# Fitting an antibody to an acidic helical face of EzrA

The site on EzrA, a septation ring formation regulator from Canibacter oris, posed a mixed chemical problem. Its largely helical surface set hydrophobic patches among many acidic and a few basic side chains, so an antibody Fv had to cover nonpolar surface while accommodating charge. All structures and binding outcomes here were computed predictions, not experimental measurements.

Target: MEKLNEFLQEYDNEALSAELQELQERYTDLRRIERDTVKYSASKRMLSQIRAELDTVAASLQRIERELALRERQAVLV

Starting design: VH: EVQLVESGGGLVQPGGSLRLSCAASGFFIKFSYIHWVRQAPGKGLEWVGAIRVRRGITNYADSVKGRFTISADTSKNTAYLQMNSLRAEDTAVYYCARESKAPLVRAFDYWGQGTLVTVSS VL: DIQMTQSPSSLSASVGDRVTITCRASQVINLQLAWYQQKPGKAPKLLIYAASILQSGVPSRFSGSGSGTDFTLTISSLQPEDFATYYCQQGKSYPLTFGQGTKVEIK

Modelled complex:
Amino acid sequence: MEKLNEFLQEYDNEALSAELQELQERYTDLRRIERDTVKYSASKRMLSQIRAELDTVAASLQRIERELALRERQAVLV
Amino acid sequence: EVQLVESGGGLVQPGGSLRLSCAASGFFIKFSYIHWVRQAPGKGLEWVGAIRVRRGITNYADSVKGRFTISADTSKNTAYLQMNSLRAEDTAVYYCARESKAPLVRAFDYWGQGTLVTVSS
Amino acid sequence: DIQMTQSPSSLSASVGDRVTITCRASQVINLQLAWYQQKPGKAPKLLIYAASILQSGVPSRFSGSGSGTDFTLTISSLQPEDFATYYCQQGKSYPLTFGQGTKVEIK
């Protein structure tokens, strides 16, 4: 976990923001697929897979959002 | 369980064409980057190309540009490698691989078993 | 293009030995370095990503270190199942490139 945070520090804001936008779009698509699966399919295996993907994307979003927020606070103080 | 299964390899003459398939299960290919990596007999690993499936964006090694095309069909959860104008030096085991979900890492966490392509007269 | 150079090309070692393999990139790749193990007739298996993060299910005797251009894979106590070829790979820029491989053999 700490090593993944250090990894993200190697990227500029443009790279992190582009990845953030991609992950946000994936999250929105996965939420739509989740709703459709609940409504039309009821497949427990498919729902479990969708929810695991949602968890992975959410964790990645949180890491990037945290790094960008830290950079914004540091820029204000300097 | 994440799994990738390549198929479509075989013997083909120089100048010929072949299409490889990479059938994925246990994850949604739509939200993945799929890579093709090859290995000539007794040699090391060579990256061939990638597709960012959601966006349809592809990238290729110089050695295959203009001859190979990567595509995906999200309804079949399958990626493809179309190989045209094949040469003897294209002889290799071809792997498809999934890019790690850790953002910006660009490592391959799951690989198929490989399919052999032999280009020979 | 970023060239990846592994050292040594091969080595012989005994079970229980500490084994070190190095990988050098021709350009700065920060922490975008992965290590793979490959046994004959099998697909590569990811061991380490982001230079030092152990992939799930990989034994803790494997470790990675380095940043920038110089990277090391270490096996703290070589086991019989570790005799294989090892590859490094940079993830910084396309084309993604691999080192030429290091074959680890039983002495």

Numbering is sequential along each chain. Binder residues carry VH or VL; all others belong to the target.

## 1. VH F27R and VL L31T

VH F27 in CDR-H1 grazed Q49 and E53, while VL L31 in CDR-L1 lay against F7 and E10. The candidate ranked far worse than the starting design and was dropped. No reliable pose emerged, so contacts could not explain the loss.

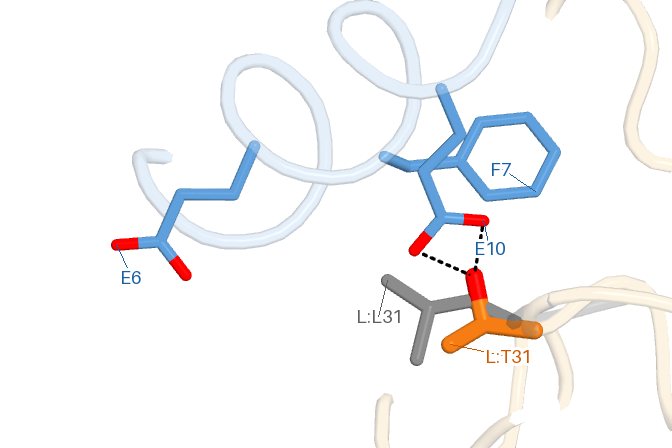
VL L31T near E6, F7 and E10, with the old side chain gray, the new one orange and target residues blue. The close-ups each come from a single predicted structure, whose polar contacts are dashed; the text counts only contacts that most of the models share.

## 2. VL N30R and VL L31M

Both original residues touched E10, and VL L31 also met F7. The ranking held about level, so the starting design stayed. Methionine additionally reached E6, but arginine formed no salt bridge with E10, which may explain why its charge brought no evident gain.

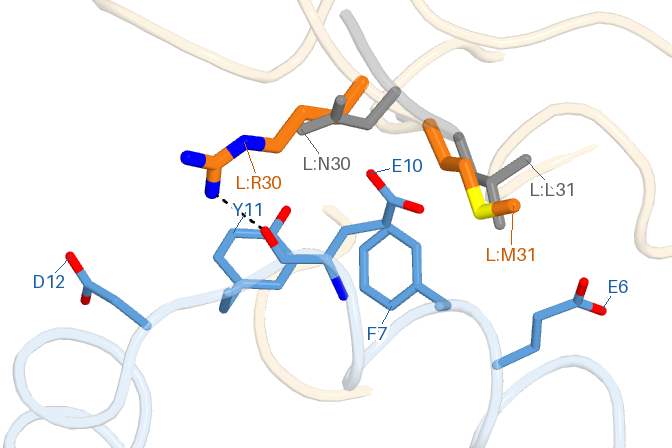
VL N30R and VL L31M near E6, F7, E10 and Y11.

## 3. VH F31L and VL S52G

VH F31 rested against R26, D29, L30 and I33; VL S52 in CDR-L2 touched K3. This pair ranked worse and was discarded. Leucine gained a backbone hydrogen bond with R26 but lost I33, glycine only brushed K3, and VH R54 and VH R55 lost their salt bridges to E22. Smaller side chains may have loosened the fit.

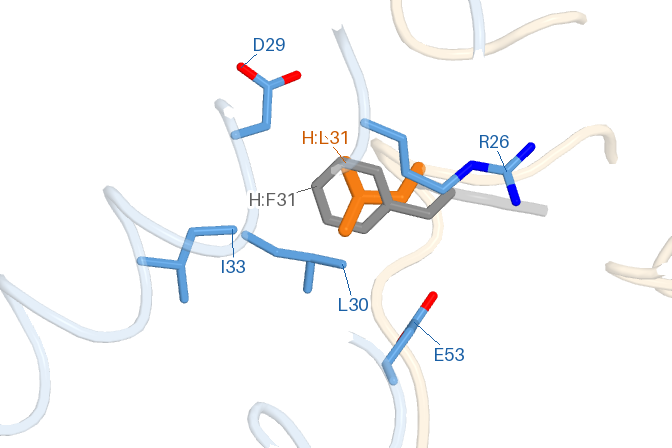
VH F31L near R26, D29, L30 and I33.

## 4. VH K101Q and VL L31K

VH K101 in CDR-H3 formed a salt bridge with E53 and touched T56; VL L31 met F7 and E10. The candidate ranked better, becoming the best design so far. Glutamine kept T56 and gave up the salt bridge, while VH F28 gained packing and a backbone hydrogen bond with E53. The new lysine retained leucine's contacts and plausibly suited its acidic surroundings, though neither substitution was tested alone.

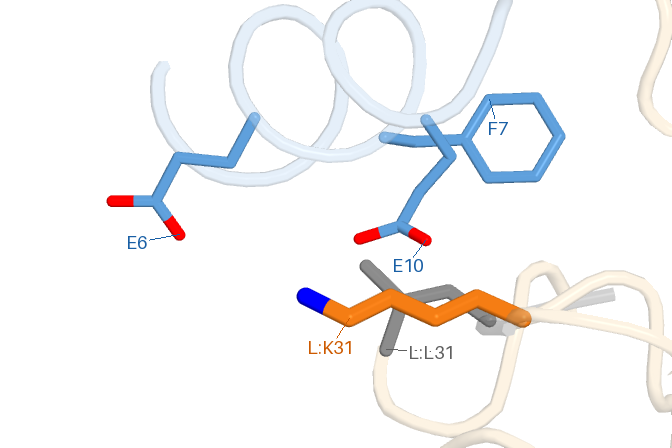
VL L31K near E6, F7 and E10.

## 5. VH F27D and VL I53Y

VH F27 lay at the edge of Q49 and E53, and VL I53 contacted K3 and L4. The result ranked far worse and was rejected. Tyrosine added a hydrogen bond to the K3 backbone, but aspartate sat near the like-charged E53, which VH F28 no longer held. Since both charges at VH 27 had accompanied large losses, the phenylalanine may have supported the loop's shape.

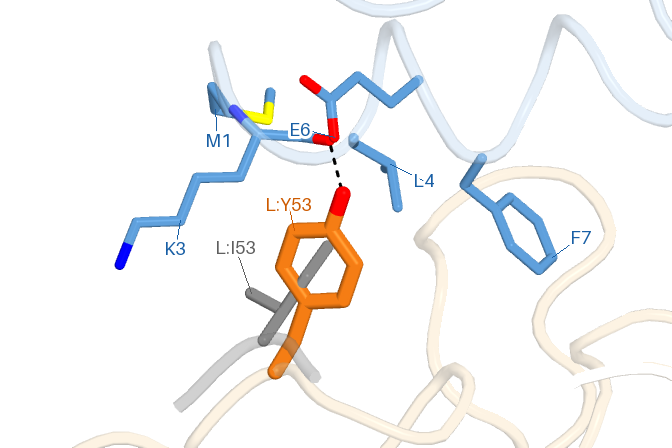
VL I53Y near K3, L4 and F7.

## 6. VH F31Y and VL N30F

VH F31 covered R26, D29, L30 and I33, while VL N30 touched E10. Ranking worse, the candidate was set aside. Tyrosine kept those contacts and hydrogen-bonded to D29, whereas the new phenylalanine only skimmed E10. Burying a hydroxyl or weakening the E10 contact might have been costly, but the cause was unclear.

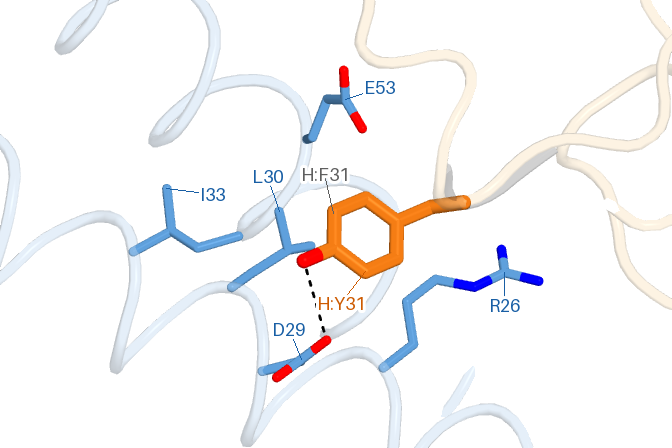
VH F31Y near R26, D29, L30 and I33.

## 7. VH R52N and VH P103Y

VH R52 in CDR-H2 formed a salt bridge with E22; VH P103 nestled against E19, S60 and I64. Together the substitutions ranked far worse, and neither was kept. Asparagine scarcely reached E22, tyrosine exchanged S60 and I64 for L23, and VH L104 lost its backbone hydrogen bond to Y11. Both loops probably fitted less closely.

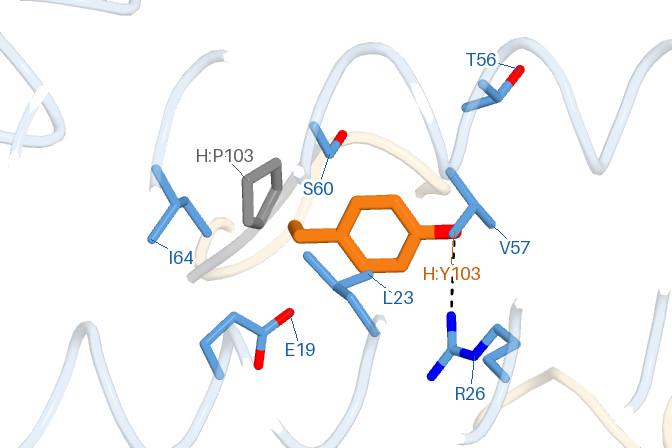
VH P103Y near E19, L23, S60 and I64.

## 8. VH G26V and VH P103L

VH G26 lightly touched Q49, and VH P103 met E19, S60 and I64. The candidate ranked far worse than the best design so far, which stood. Valine contacted Q49 and leucine reached L8, but S60 was lost, as was the hold of VH F28 on Q49 and E53. Glycine's flexibility and proline's rigidity may each have shaped their loops.

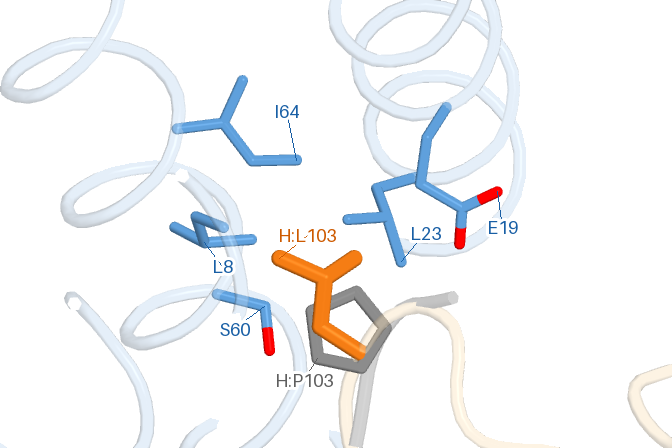
VH P103L near L8, E19, S60 and I64.

## 9. VH R52Y and VH V105I

VH R52 paired with E22, and VH V105 in CDR-H3 touched F7. This combination ranked better and was carried forward. Tyrosine contacted and hydrogen-bonded to both E22 and R26, while isoleucine added L4, although VH L104 lost its bond to Y11. A neutral ring may have suited adjacent opposite charges better than arginine did.

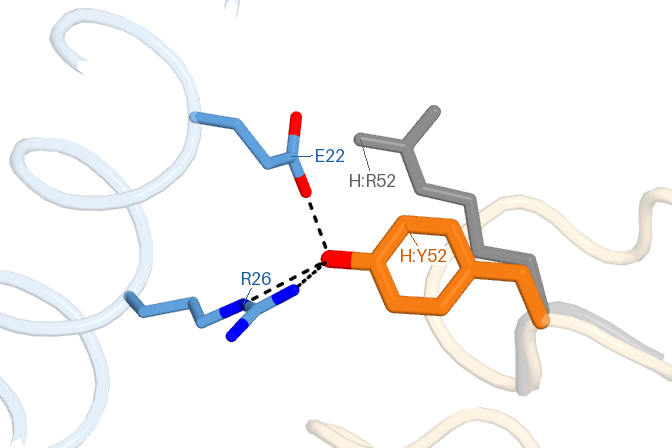
VH R52Y near E22 and R26.

## 10. VH F28I and VH Y52N

VH F28 lay against L30, Q49, I50 and E53, and VH Y52 engaged E22 and R26. The pair ranked far worse and was abandoned. Isoleucine lost L30 but kept the backbone bond to E53, while asparagine left R26 and hardly met E22. This repeated loss with asparagine suggested that VH 52 needed a larger side chain.

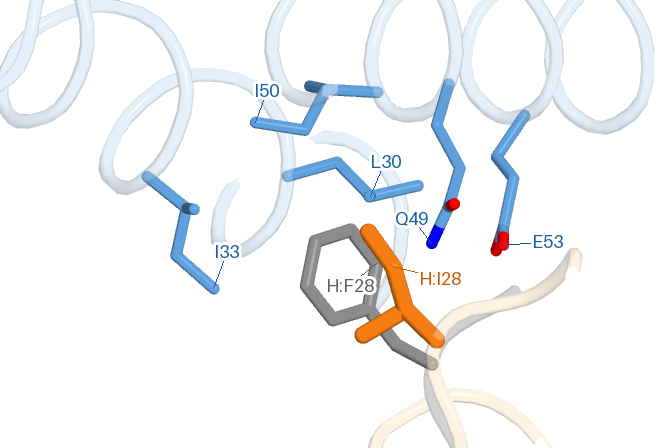
VH F28I near L30, Q49, I50 and E53.

## 11. VH E99Q and VH I105V

VH E99 in CDR-H3 had no persistent target contact; VH I105 touched L4 and F7. The candidate ranked better and became the best design so far. Glutamine also made no steady contact, and the restored valine touched only F7, so contacts did not explain the gain. Removing negative charge facing an acidic target may have helped. The reversal also suggested that tyrosine had driven the gain in candidate 9.

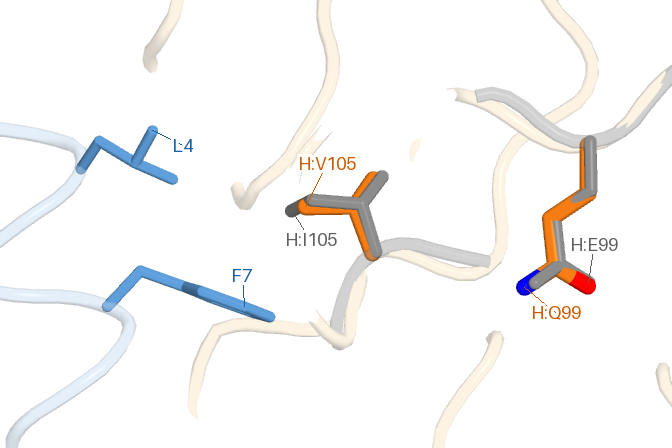
VH I105V and VH E99Q, shown with L4 and F7.

## 12. VH Y52F and VL N30D

VH Y52 hydrogen-bonded to E22 and R26, while VL N30 contacted E10. The candidate ranked about the same and was not adopted. Phenylalanine stayed against E22 without hydrogen bonds, and aspartate stayed beside E10 despite their like charges. The ring at VH 52 therefore seemed more important than its hydroxyl.

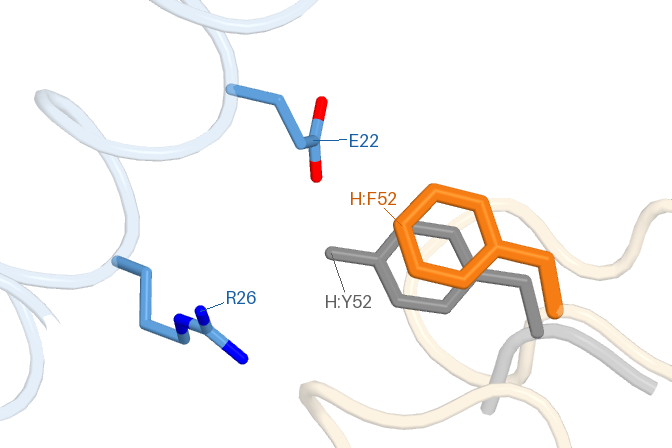
VH Y52F near E22 and R26.

## 13. VH F28N and VL N30I

VH F28 spanned L30, Q49, I50 and E53; VL N30 touched E10. The ranking scarcely moved, and neither substitution was retained. Asparagine lost the ring's packing but preserved the backbone bond to E53, and isoleucine added Y11. Either that packing was dispensable or new contacts compensated.

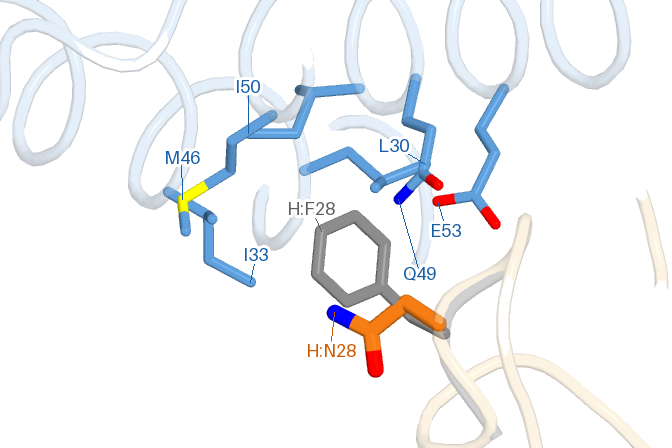
VH F28N near L30, Q49, I50 and E53.

## 14. VH I57T and VL K31N

VH I57 in CDR-H2 had no lasting contact, while VL K31 by now formed a salt bridge with E6 and touched F7 and E10. The candidate ranked about level, leaving the best design so far in place. Threonine remained unengaged and asparagine only grazed F7 and E10, so the lysine's salt bridge appeared nonessential.

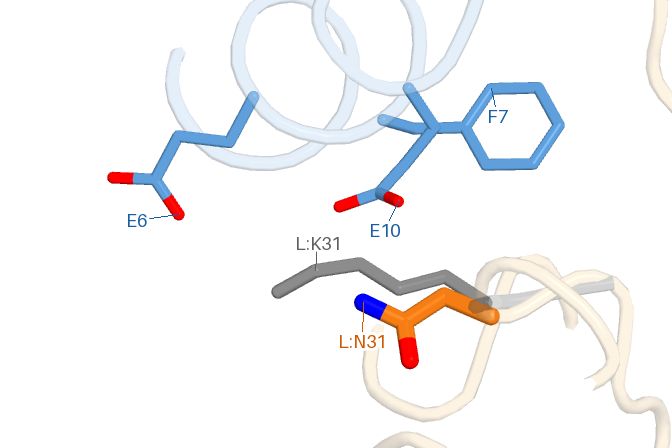
VL K31N near E6, F7 and E10.

## 15. VH F28L and VL Q32E

VH F28 covered L30, Q49, I50 and E53; VL Q32 touched F7 and hydrogen-bonded to Y11. This ranked much the same and was not taken forward. Leucine retained only E53, including the backbone bond, and glutamate preserved glutamine's interactions. Keeping those hydrogen bonds may have sufficed here.

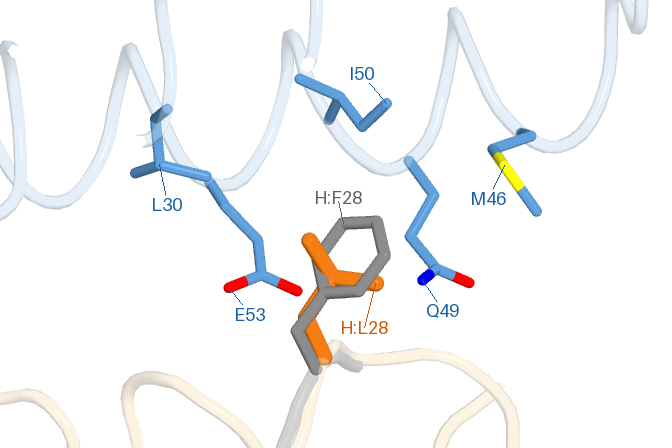
VH F28L near L30, Q49, I50 and E53.

## 16. VH F31K and VH Q101D

VH F31 sat against R26, D29, L30 and I33, and VH Q101 touched T56. The candidate ranked far worse and was dropped. Without a dependable pose, reasons were speculative: lysine may have suited the hydrophobic patch poorly, or aspartate may have repelled E53.

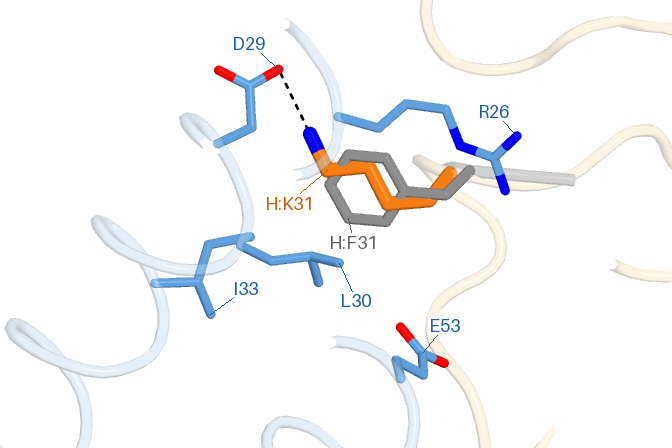
VH F31K near R26, D29, L30 and I33.

## 17. VH F28A and VH R54L

VH F28 contacted L30, Q49, I50 and E53, while VH R54 formed salt bridges with E22, E25 and D29. The pair ranked far worse and was rejected. Alanine merely brushed Q49, leucine lay against D29 and I33, and VH F31 lost R26 and D29. Losing the salt bridges and the E53 backbone bond together probably shifted the pose.

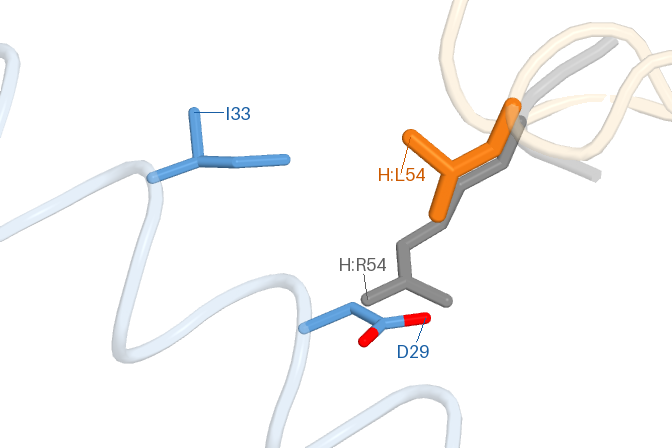
VH R54L near D29 and I33, with the old binder superimposed on the new pose.

## What the target wanted

The best overall was candidate 11, carrying VH R52Y, VH E99Q, VH K101Q and VL L31K. It ranked far better than the start, with a confidently predicted interface.

Final design: VH: EVQLVESGGGLVQPGGSLRLSCAASGFFIKFSYIHWVRQAPGKGLEWVGAIYVRRGITNYADSVKGRFTISADTSKNTAYLQMNSLRAEDTAVYYCARQSQAPLVRAFDYWGQGTLVTVSS VL: DIQMTQSPSSLSASVGDRVTITCRASQVINKQLAWYQQKPGKAPKLLIYAASILQSGVPSRFSGSGSGTDFTLTISSLQPEDFATYYCQQGKSYPLTFGQGTKVEIK

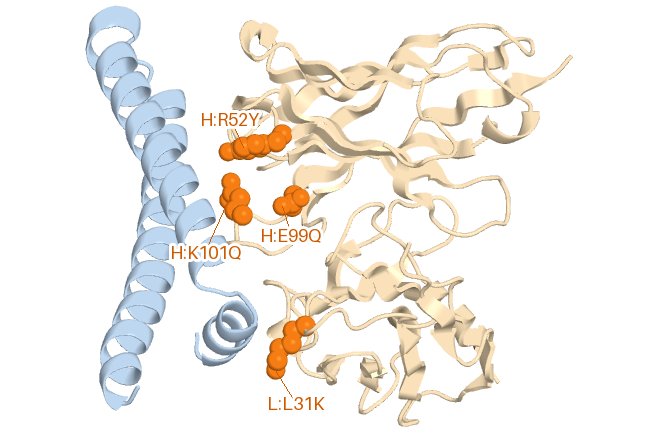
The final complex, target pale blue and binder pale orange, with side chains differing from the start as orange spheres.

The predictions favored arginines at VH 54 and VH 55 facing the acidic E22 and E25, an aromatic ring at VH 52 beside E22, and phenylalanine at VH 31 over L30 and I33. In CDR-H3 they favored neutral glutamines at VH 99 and VH 101, with VH P103 against S60 and I64. The unvaried VH L104 covered F7 and Y11, aided at F7 by VH V105 and VL Q32. VH 28 tolerated leucine or asparagine with its backbone bond to E53 intact, and VL 30 and VL 31 accepted several chemistries.

Because substitutions came in pairs, individual effects remained inferences. With that caution, the predictions favored avoiding charge at VH 27, asparagine at VH 52, aspartate at VH 101, and replacement of VH F31, VH R54 or VH P103.